The surface this binder covers belongs to a GIY-YIG domain-containing protein from Alphaproteobacteria. It is made of a helical face, a neighbouring stretch of beta strand and the loops around them, and it presents aromatic rings, small side chains and charges of both signs. The binder is a largely helical miniprotein of 81 residues. Every structure and every effect on binding described here comes from computation, with no experimental measurement behind it.

Target sequence: MADKPTSAGHVSPPRGLKPHHPTPNYVYLIATCDAGQTRSYVGWTTDLEKRLAAHNAGTGAKSTRGRQWRLIHSEVFKTRGEAMAREYALKKDRSARRALMHAAGLDGGSV

Starting binder sequence: HMSKKRKKKLIEFLEALLKRVENGDTNISIYEELGERLAENGFIDPTDSDYSELEKLSPEERKEPLIEVIKIYIKRVREVQ

Predicted structure:
Amino acid sequence: MADKPTSAGHVSPPRGLKPHHPTPNYVYLIATCDAGQTRSYVGWTTDLEKRLAAHNAGTGAKSTRGRQWRLIHSEVFKTRGEAMAREYALKKDRSARRALMHAAGLDGGSV
Amino acid sequence: HMSKKRKKKLIEFLEALLKRVENGDTNISIYEELGERLAENGFIDPTDSDYSELEKLSPEERKEPLIEVIKIYIKRVREVQ
């Protein structure tokens, strides 16, 4: 079996042609769960658990290093563009983030 | 509330930004330029953001999402009033 894809990307098909699997695109809001000031962060990902673990390991983003985070809100989108547009909007909407933080029992902190 | 003149000028800016991205400009500064102009017109809060999620994408991977984001805002601006 010597077929290999001629397109870019390196994909390992399990048995010849691979069916299309729409990858979920999540926009998420995380908040600090340690004793310091409450902070929040908005991002997008195709794998929430992996991304949260990266933030908690200090390899997620510049602004999330050195603190412990928990997921407080997520939304799912069909396309990367939709998710990134929502991520951008939510990052730029302090009142929406405060509302989500308050719904999770937090004081809104430094959003 | 937005005057017809301001609305037209903002749409012209967004369309020019869109053309830049379609022509291959995928620099992080695109988000900064978008944000400054939208904040000046009251569409978003003027807050700093961590762009690490966009920074992780290669220039080729950024193109489609940036186009989508700009098109969404063109639509929103057109729908004002």

In the starting model, the binder's second helix rests against target Y88, and its fourth helix lies across target R80, G81, M84 and A85. Between them, a loop and the short third helix run past target K92, K91, S63, Y41, W44 and R51. Each candidate carries one swap in the binder and is compared with the running best, which at first is the starting design.

The first candidate swaps D to Y at position 50, and the predicted verdict on binding is much worse. In the binder's loop, D50 sits against target Y41 and S63, hydrogen bonding to both the side chain and the backbone of S63, while its own backbone bonds to K91. With tyrosine, the complex cannot be modelled reliably, so there are no new contacts to read. A large ring is probably a poor substitute for a compact carboxylate in this polar spot, and the swap is dropped.

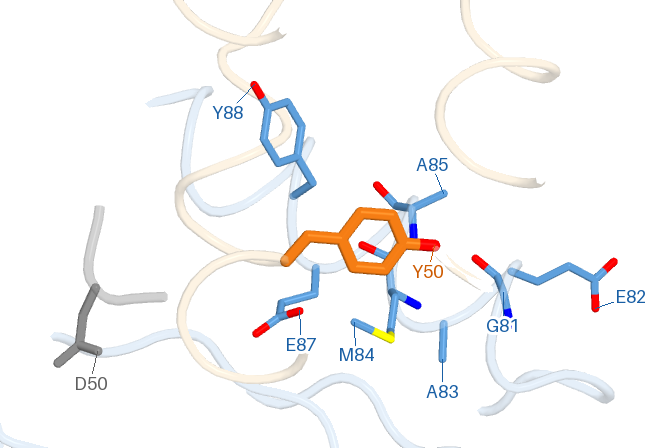
D to Y at position 50, laid onto the earlier pose near target M84, E87 and Y88, with the old side chain in gray, the new one in orange and target residues in blue. Here and below, any dashes link polar atoms that lie close in one sampled model; a bond that most other predictions lack is treated as absent in the text.

D to L at the same position 50 probably impairs binding, according to the model. Again no dependable placement of the binder emerges. Leucine is much closer to aspartate in size and branching, but its side chain cannot form hydrogen bonds. Together the two candidates suggest that the loss of the polar group matters, with the bulk of tyrosine perhaps adding to the cost. D50 stays.

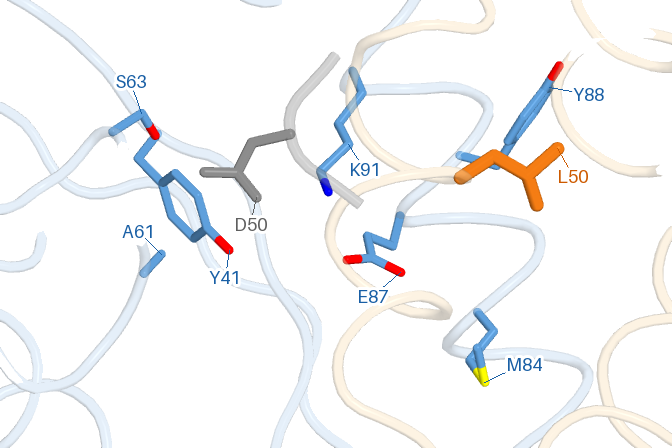
D to L at position 50, laid onto the earlier pose near target Y41, S63 and K91.

For K to D at position 56, the model expects binding to fall. Binder K56, in the third helix, lies against target R51, placing two positive charges close together. An acid might seem the natural remedy, yet the resulting pose is too uncertain to interpret. The long lysine chain may supply packing that a short aspartate cannot, and aspartate is also less comfortable in a helix. The lysine is retained.

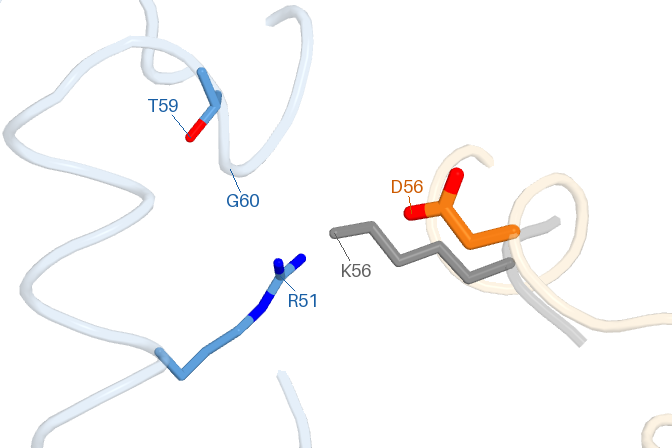
K to D at position 56, laid onto the earlier pose near target R51, T59 and G60.

With P to W at position 46, the computed verdict is improved binding. Neither residue makes a lasting contact with the target from this loop position, and the differences appear elsewhere. Binder Y31 gains a hydrogen bond to the backbone of target M84, E53 gains one to the backbone of target T46, and L54 settles against W44, while the backbone bond from binder G35 to Y88 disappears. Removing the proline's constraint or adding the indole may let the binder seat differently. This candidate becomes the running best.

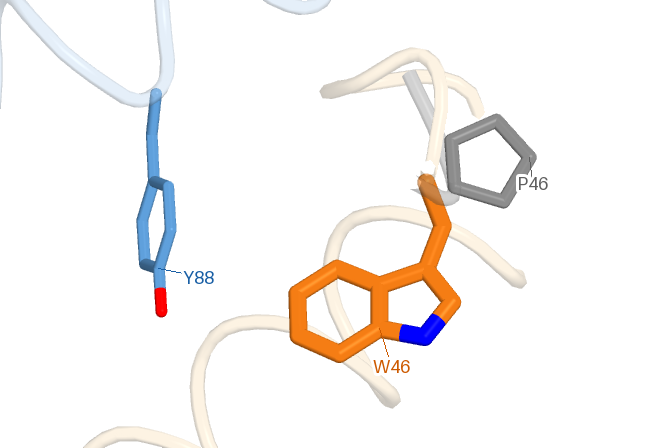
P to W at position 46 near target Y88, with the old binder laid onto the new pose.

S to P at position 49 is predicted to make little difference to binding. The loop serine now only grazes target Y41, E87 and K91, and the proline has no consistent partner. The binder also loses the Y31 bond to M84, a salt bridge from D45 to target R97 and a backbone bond from D48 to K91. These losses do not account for the level result, and the running best keeps its serine.

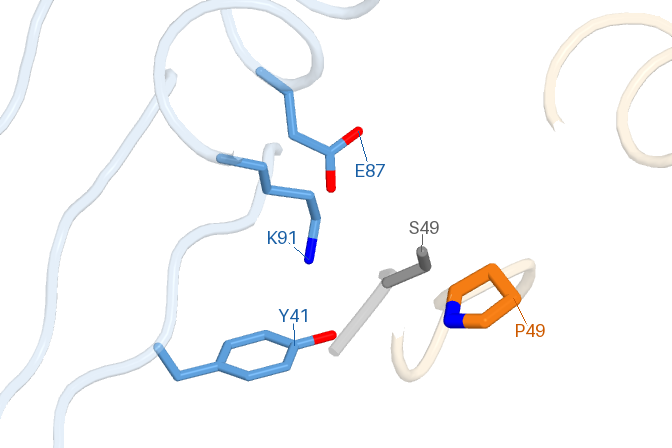
S to P at position 49, with target Y41, E87 and K91.

For Y to R at position 73, the model expects binding to fall sharply. In the running best, this tyrosine of the fourth helix leans on target A85 and Y88 and hydrogen bonds to the backbone at A85 and A89. The arginine version yields no trustworthy pose. A plausible reading is that a strongly hydrated positive charge is unwelcome on a patch built from alanines and an aromatic ring. The swap is discarded.

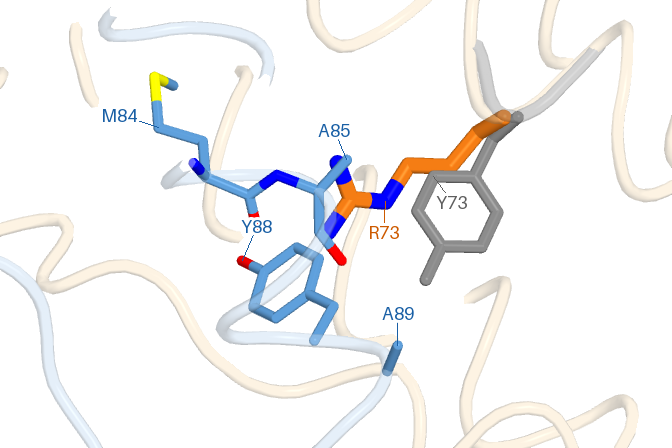
Y to R at position 73, laid onto the earlier pose near target A85, Y88 and A89.

For Y to M at position 73, the predicted verdict is greatly improved binding. Methionine gives up the tyrosine's hydrogen bonds and its contact with A85, and rests on target Y88 alone. Its neighbours gain contacts, with binder V69 reaching Y88 and R76 bonding to the backbone of A85, although Y31 loses its bonds to M84 and Y88. A slender, flexible, nonpolar side chain seems to let the helix fit this face better, even at the price of some hydrogen bonds. M73 joins W46 in the running best.

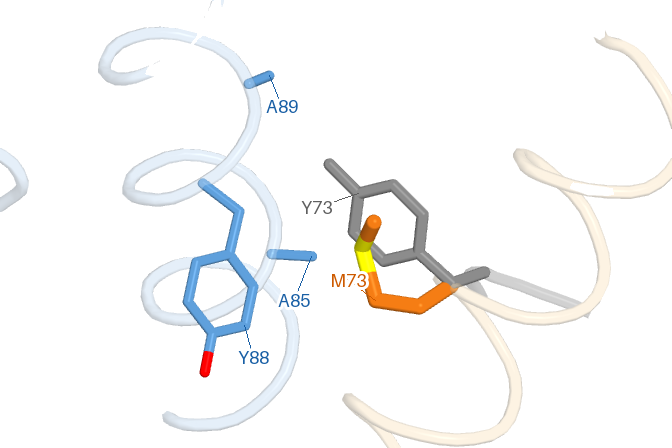
Y to M at position 73, with target A85, Y88 and A89.

F to V at position 43 probably impairs binding in the modelled complex. The phenylalanine, in the loop after the second helix, only brushes target Y88 and K92, and valine keeps just the faint contact with K92. So small a change at the interface hardly explains the result, and the swap is not adopted.

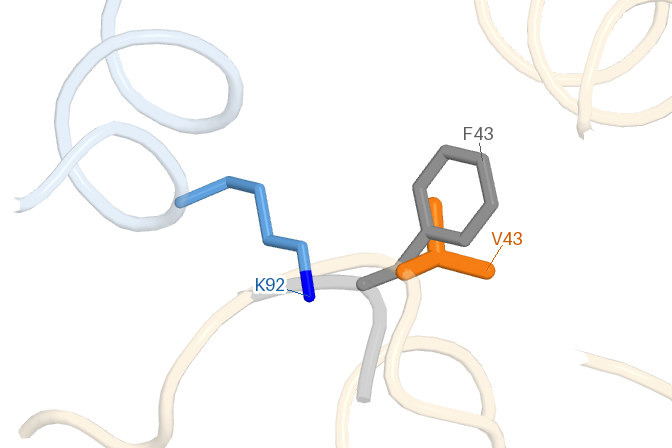
F to V at position 43, with target K92.

For L to Y at position 54, the model expects binding to hold about level. From the third helix, leucine fits against target W44 and M84, whereas tyrosine makes only glancing contact with W44. Binder Y31 trades its contacts with E87 and Y88 for a hydrogen bond to W44, and E68 loses its bond to the backbone of G81. The interface appears to absorb the larger ring by rearranging, to no net advantage, so leucine remains.

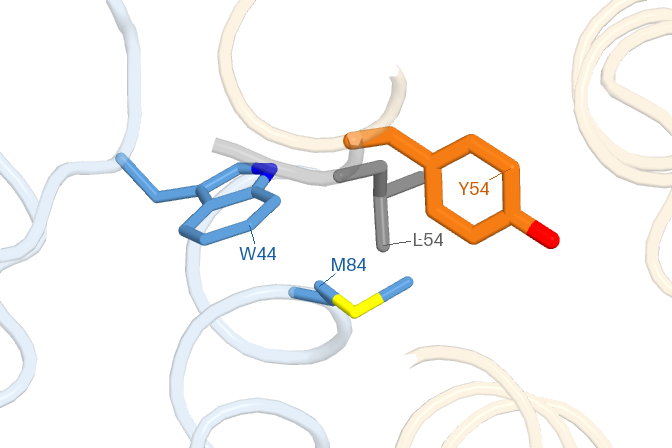
L to Y at position 54, with target W44 and M84.

The computed verdict on D to L at position 48 is much worse binding. In the current pose, this loop aspartate lies against target S63 and hydrogen bonds to both its hydroxyl and its backbone. A carboxylate is well suited to accepting from such a pair of donors, and a leucine side chain can accept from neither. That loss probably explains why the model finds no convincing arrangement for this candidate. D48 is kept.

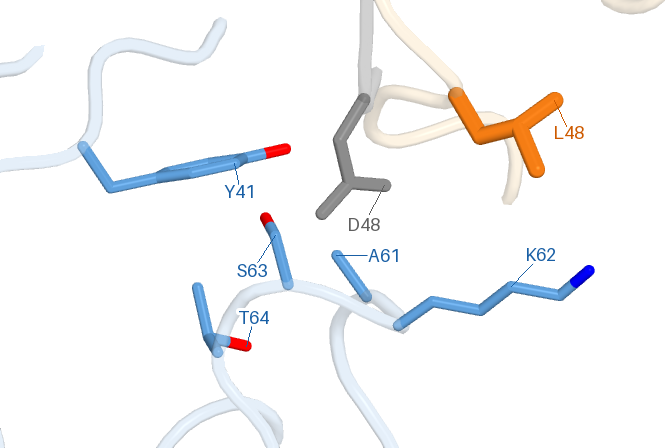
D to L at position 48, laid onto the earlier pose near target Y41, K62 and S63.

S to P at position 49, now in a binder carrying M73, is predicted to improve binding. The serine's hydrogen bond to target K91 gives way to a light touch from proline. Next door, however, binder D48 gains a bond to the backbone of K62 and packs against that residue. Bonds from binder Y31 to E87 and from S52 to R51 are lost, as is the contact of L54 with W44. Proline restricts the backbone and may hold D48 in a useful orientation, though its earlier neutral showing suggests that this depends on the rest of the binder. P49 enters the running best.

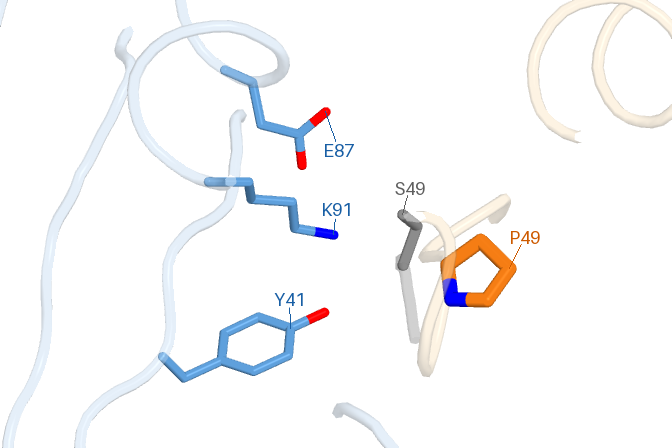
S to P at position 49, with target Y41, E87 and K91.

For D to N at position 48, the model expects binding to drop steeply. Asparagine preserves the backbone bond to target Y41, along with the hydrogen bond and packing at S63. It loses the bonds to the backbone of K62 and S63 and the packing on K62, and a regained bond from binder Y31 to E87 does not compensate. The amide has nearly the shape of the acid, but it is neutral and replaces an accepting oxygen with a donor. Taken with the leucine result, this points to a need for the carboxylate itself, and the aspartate stays.

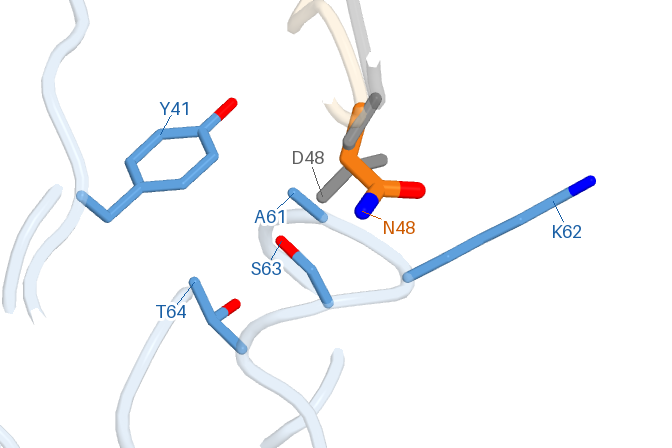
D to N at position 48, with target Y41, K62 and S63.

With R to L at position 76, the predicted verdict is far poorer binding. The arginine reaches from the fourth helix to lie on target A85 and hydrogen bond to its backbone. Leucine, shorter and without a donor, makes no sustained contact. Binder Y31, S52 and L54 recover contacts elsewhere, but these apparently cannot replace the arginine's hold. R76 is retained.

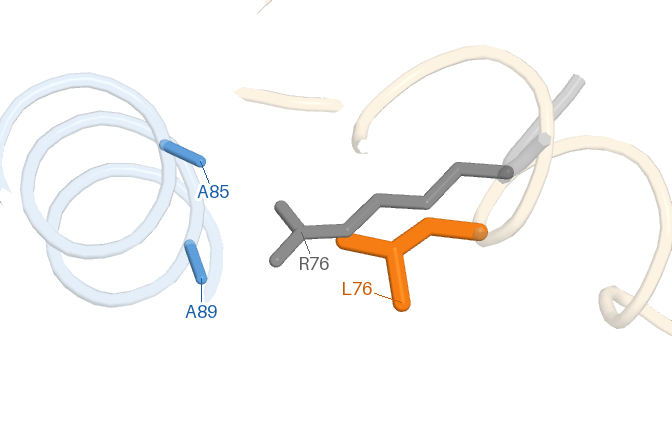
R to L at position 76, with target A85 and A89.

E to T at position 53 probably weakens binding, by the model's estimate. The glutamate of the third helix extends along target W44 and T45 and hydrogen bonds to T45, while threonine touches only W44. New bonds form from binder Y31 to E87, D50 to target Y28 and S52 to R51, without rescuing the result. Threonine is likely too short to span this stretch of strand, and its branching suits a helix less well. The swap is set aside.

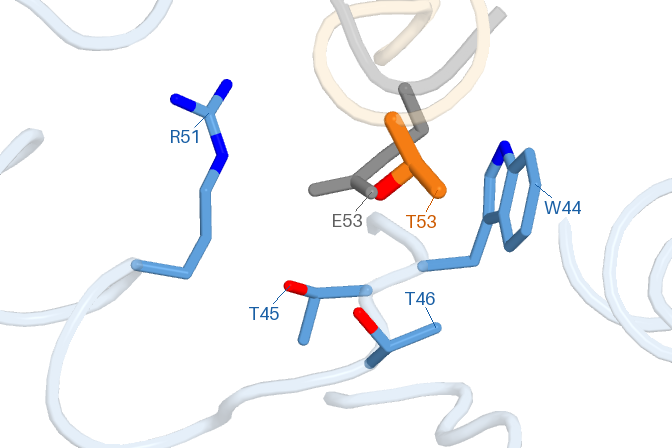
E to T at position 53, with target W44, T45, T46 and R51.

For L to I at position 38, the model expects binding to decline. Leucine in the second helix presses on target Y88, and isoleucine no longer holds that contact. Binder Y31 picks up bonds to E87 and Y88, and I44 meets K92. Since the two side chains are isomers, shape is the likely cause: branching next to the backbone moves bulk away from the tip that meets the ring. L38 stays.

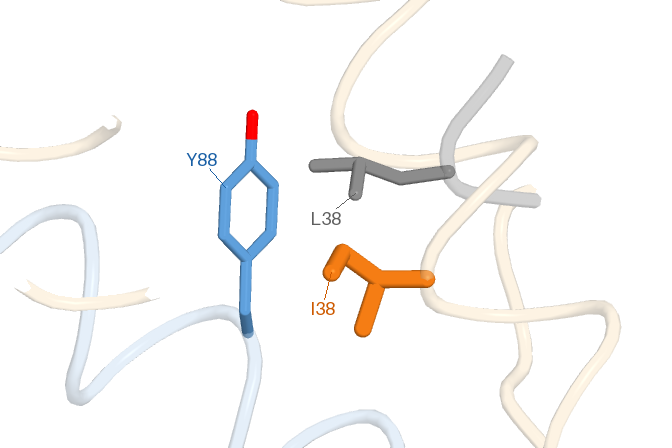
L to I at position 38, with target Y88.

F to V at position 43, this time alongside P49, receives a computed verdict of improved binding. Both side chains merely skim target K92. Further along the loop, binder D45 comes to rest on K92, T47 makes a backbone bond to K91, and D48 packs against Y41. The smaller residue may let the loop settle closer. The same swap was unfavorable with serine at position 49, so any benefit seems tied to the proline-containing loop. V43 is carried forward.

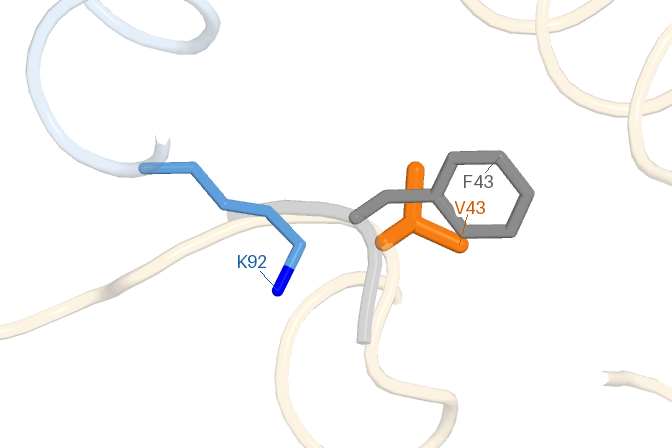
F to V at position 43, with target K92.

M to R at position 73 is predicted to impair binding severely. Methionine's packing on target Y88 is replaced by a marginal contact with A85. The V69 contact with Y88 and the R76 bond to A85, both of which arrived with methionine, vanish, as does the packing of D48 on K62. Gains at binder Y31, D50 and E53 do not offset this. Arginine has now fared badly against both tyrosine and methionine, supporting the inference that this spot prefers an uncharged side chain. M73 remains.

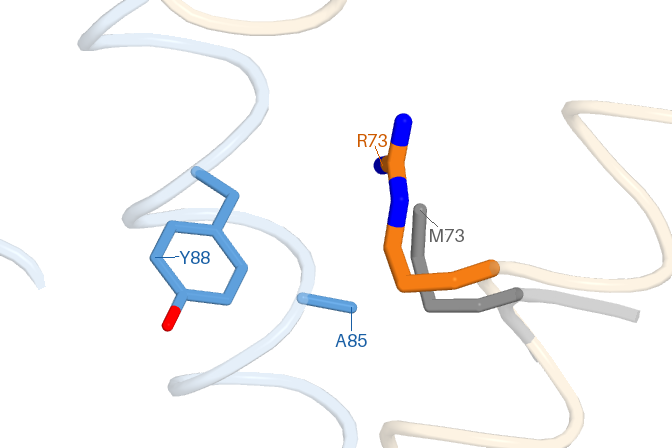
M to R at position 73, with target A85 and Y88.

For D to Q at position 45, the model expects binding to fall. The loop aspartate lies against target K91 and K92, and glutamine keeps only K92. Binder L54 leaves W44 and R76 loses its bond to A85, while Y31 and I72 gain packing on Y88 and E82. A negative charge beside two lysines is probably helpful, even though no salt bridge to them is modelled. The aspartate is kept.

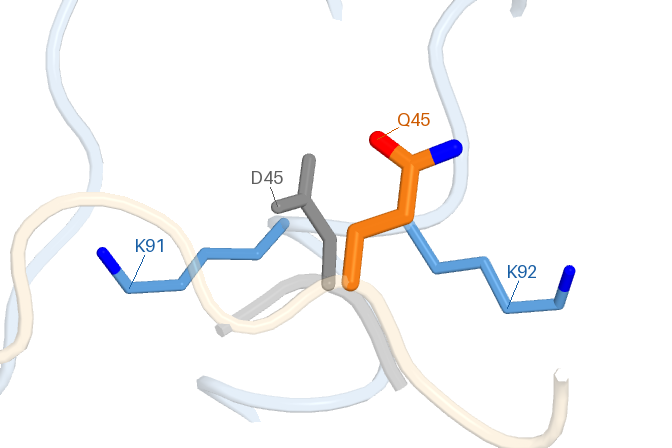
D to Q at position 45, with target K91 and K92.

The best design overall therefore combines four swaps: F to V at position 43, P to W at position 46, S to P at position 49 and Y to M at position 73. It is predicted to bind far better than the starting design, and its interface is modelled with confidence. In this final pose, binder W46 rests on target Y88 and D50 forms a salt bridge with R51.

Final binder sequence: HMSKKRKKKLIEFLEALLKRVENGDTNISIYEELGERLAENGVIDWTDPDYSELEKLSPEERKEPLIEVIKIMIKRVREVQ

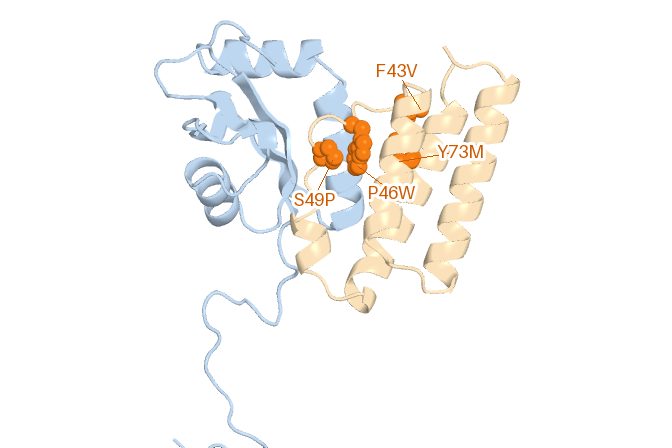
The whole final complex, with the target in pale blue, the binder in pale orange and the side chains that differ from the start as orange spheres.

On the target's helical face, the predictions favor nonpolar packing around Y88, M84 and A85. Binder L38, I44, W46, V69 and M73 gather on Y88, with methionine preferred at position 73 and leucine over isoleucine at position 38. Beside this cluster, position 76 does best with the reach and hydrogen bonding of arginine toward the backbone of A85.

On the polar side, the predictions favor acids: aspartate at position 48 for target K62 and S63, at position 45 beside K91 and K92, and at position 50, which ends up paired with R51, together with glutamate at position 53 along W44 and T45. Proline at position 49 and valine at position 43 appear to help indirectly, and only in the right sequence context. The changes to avoid are arginine at position 73, leucine at position 76, neutral replacements for these acids, even one as close as asparagine at position 48, and aspartate at position 56, however attractive the nearby R51 makes it look.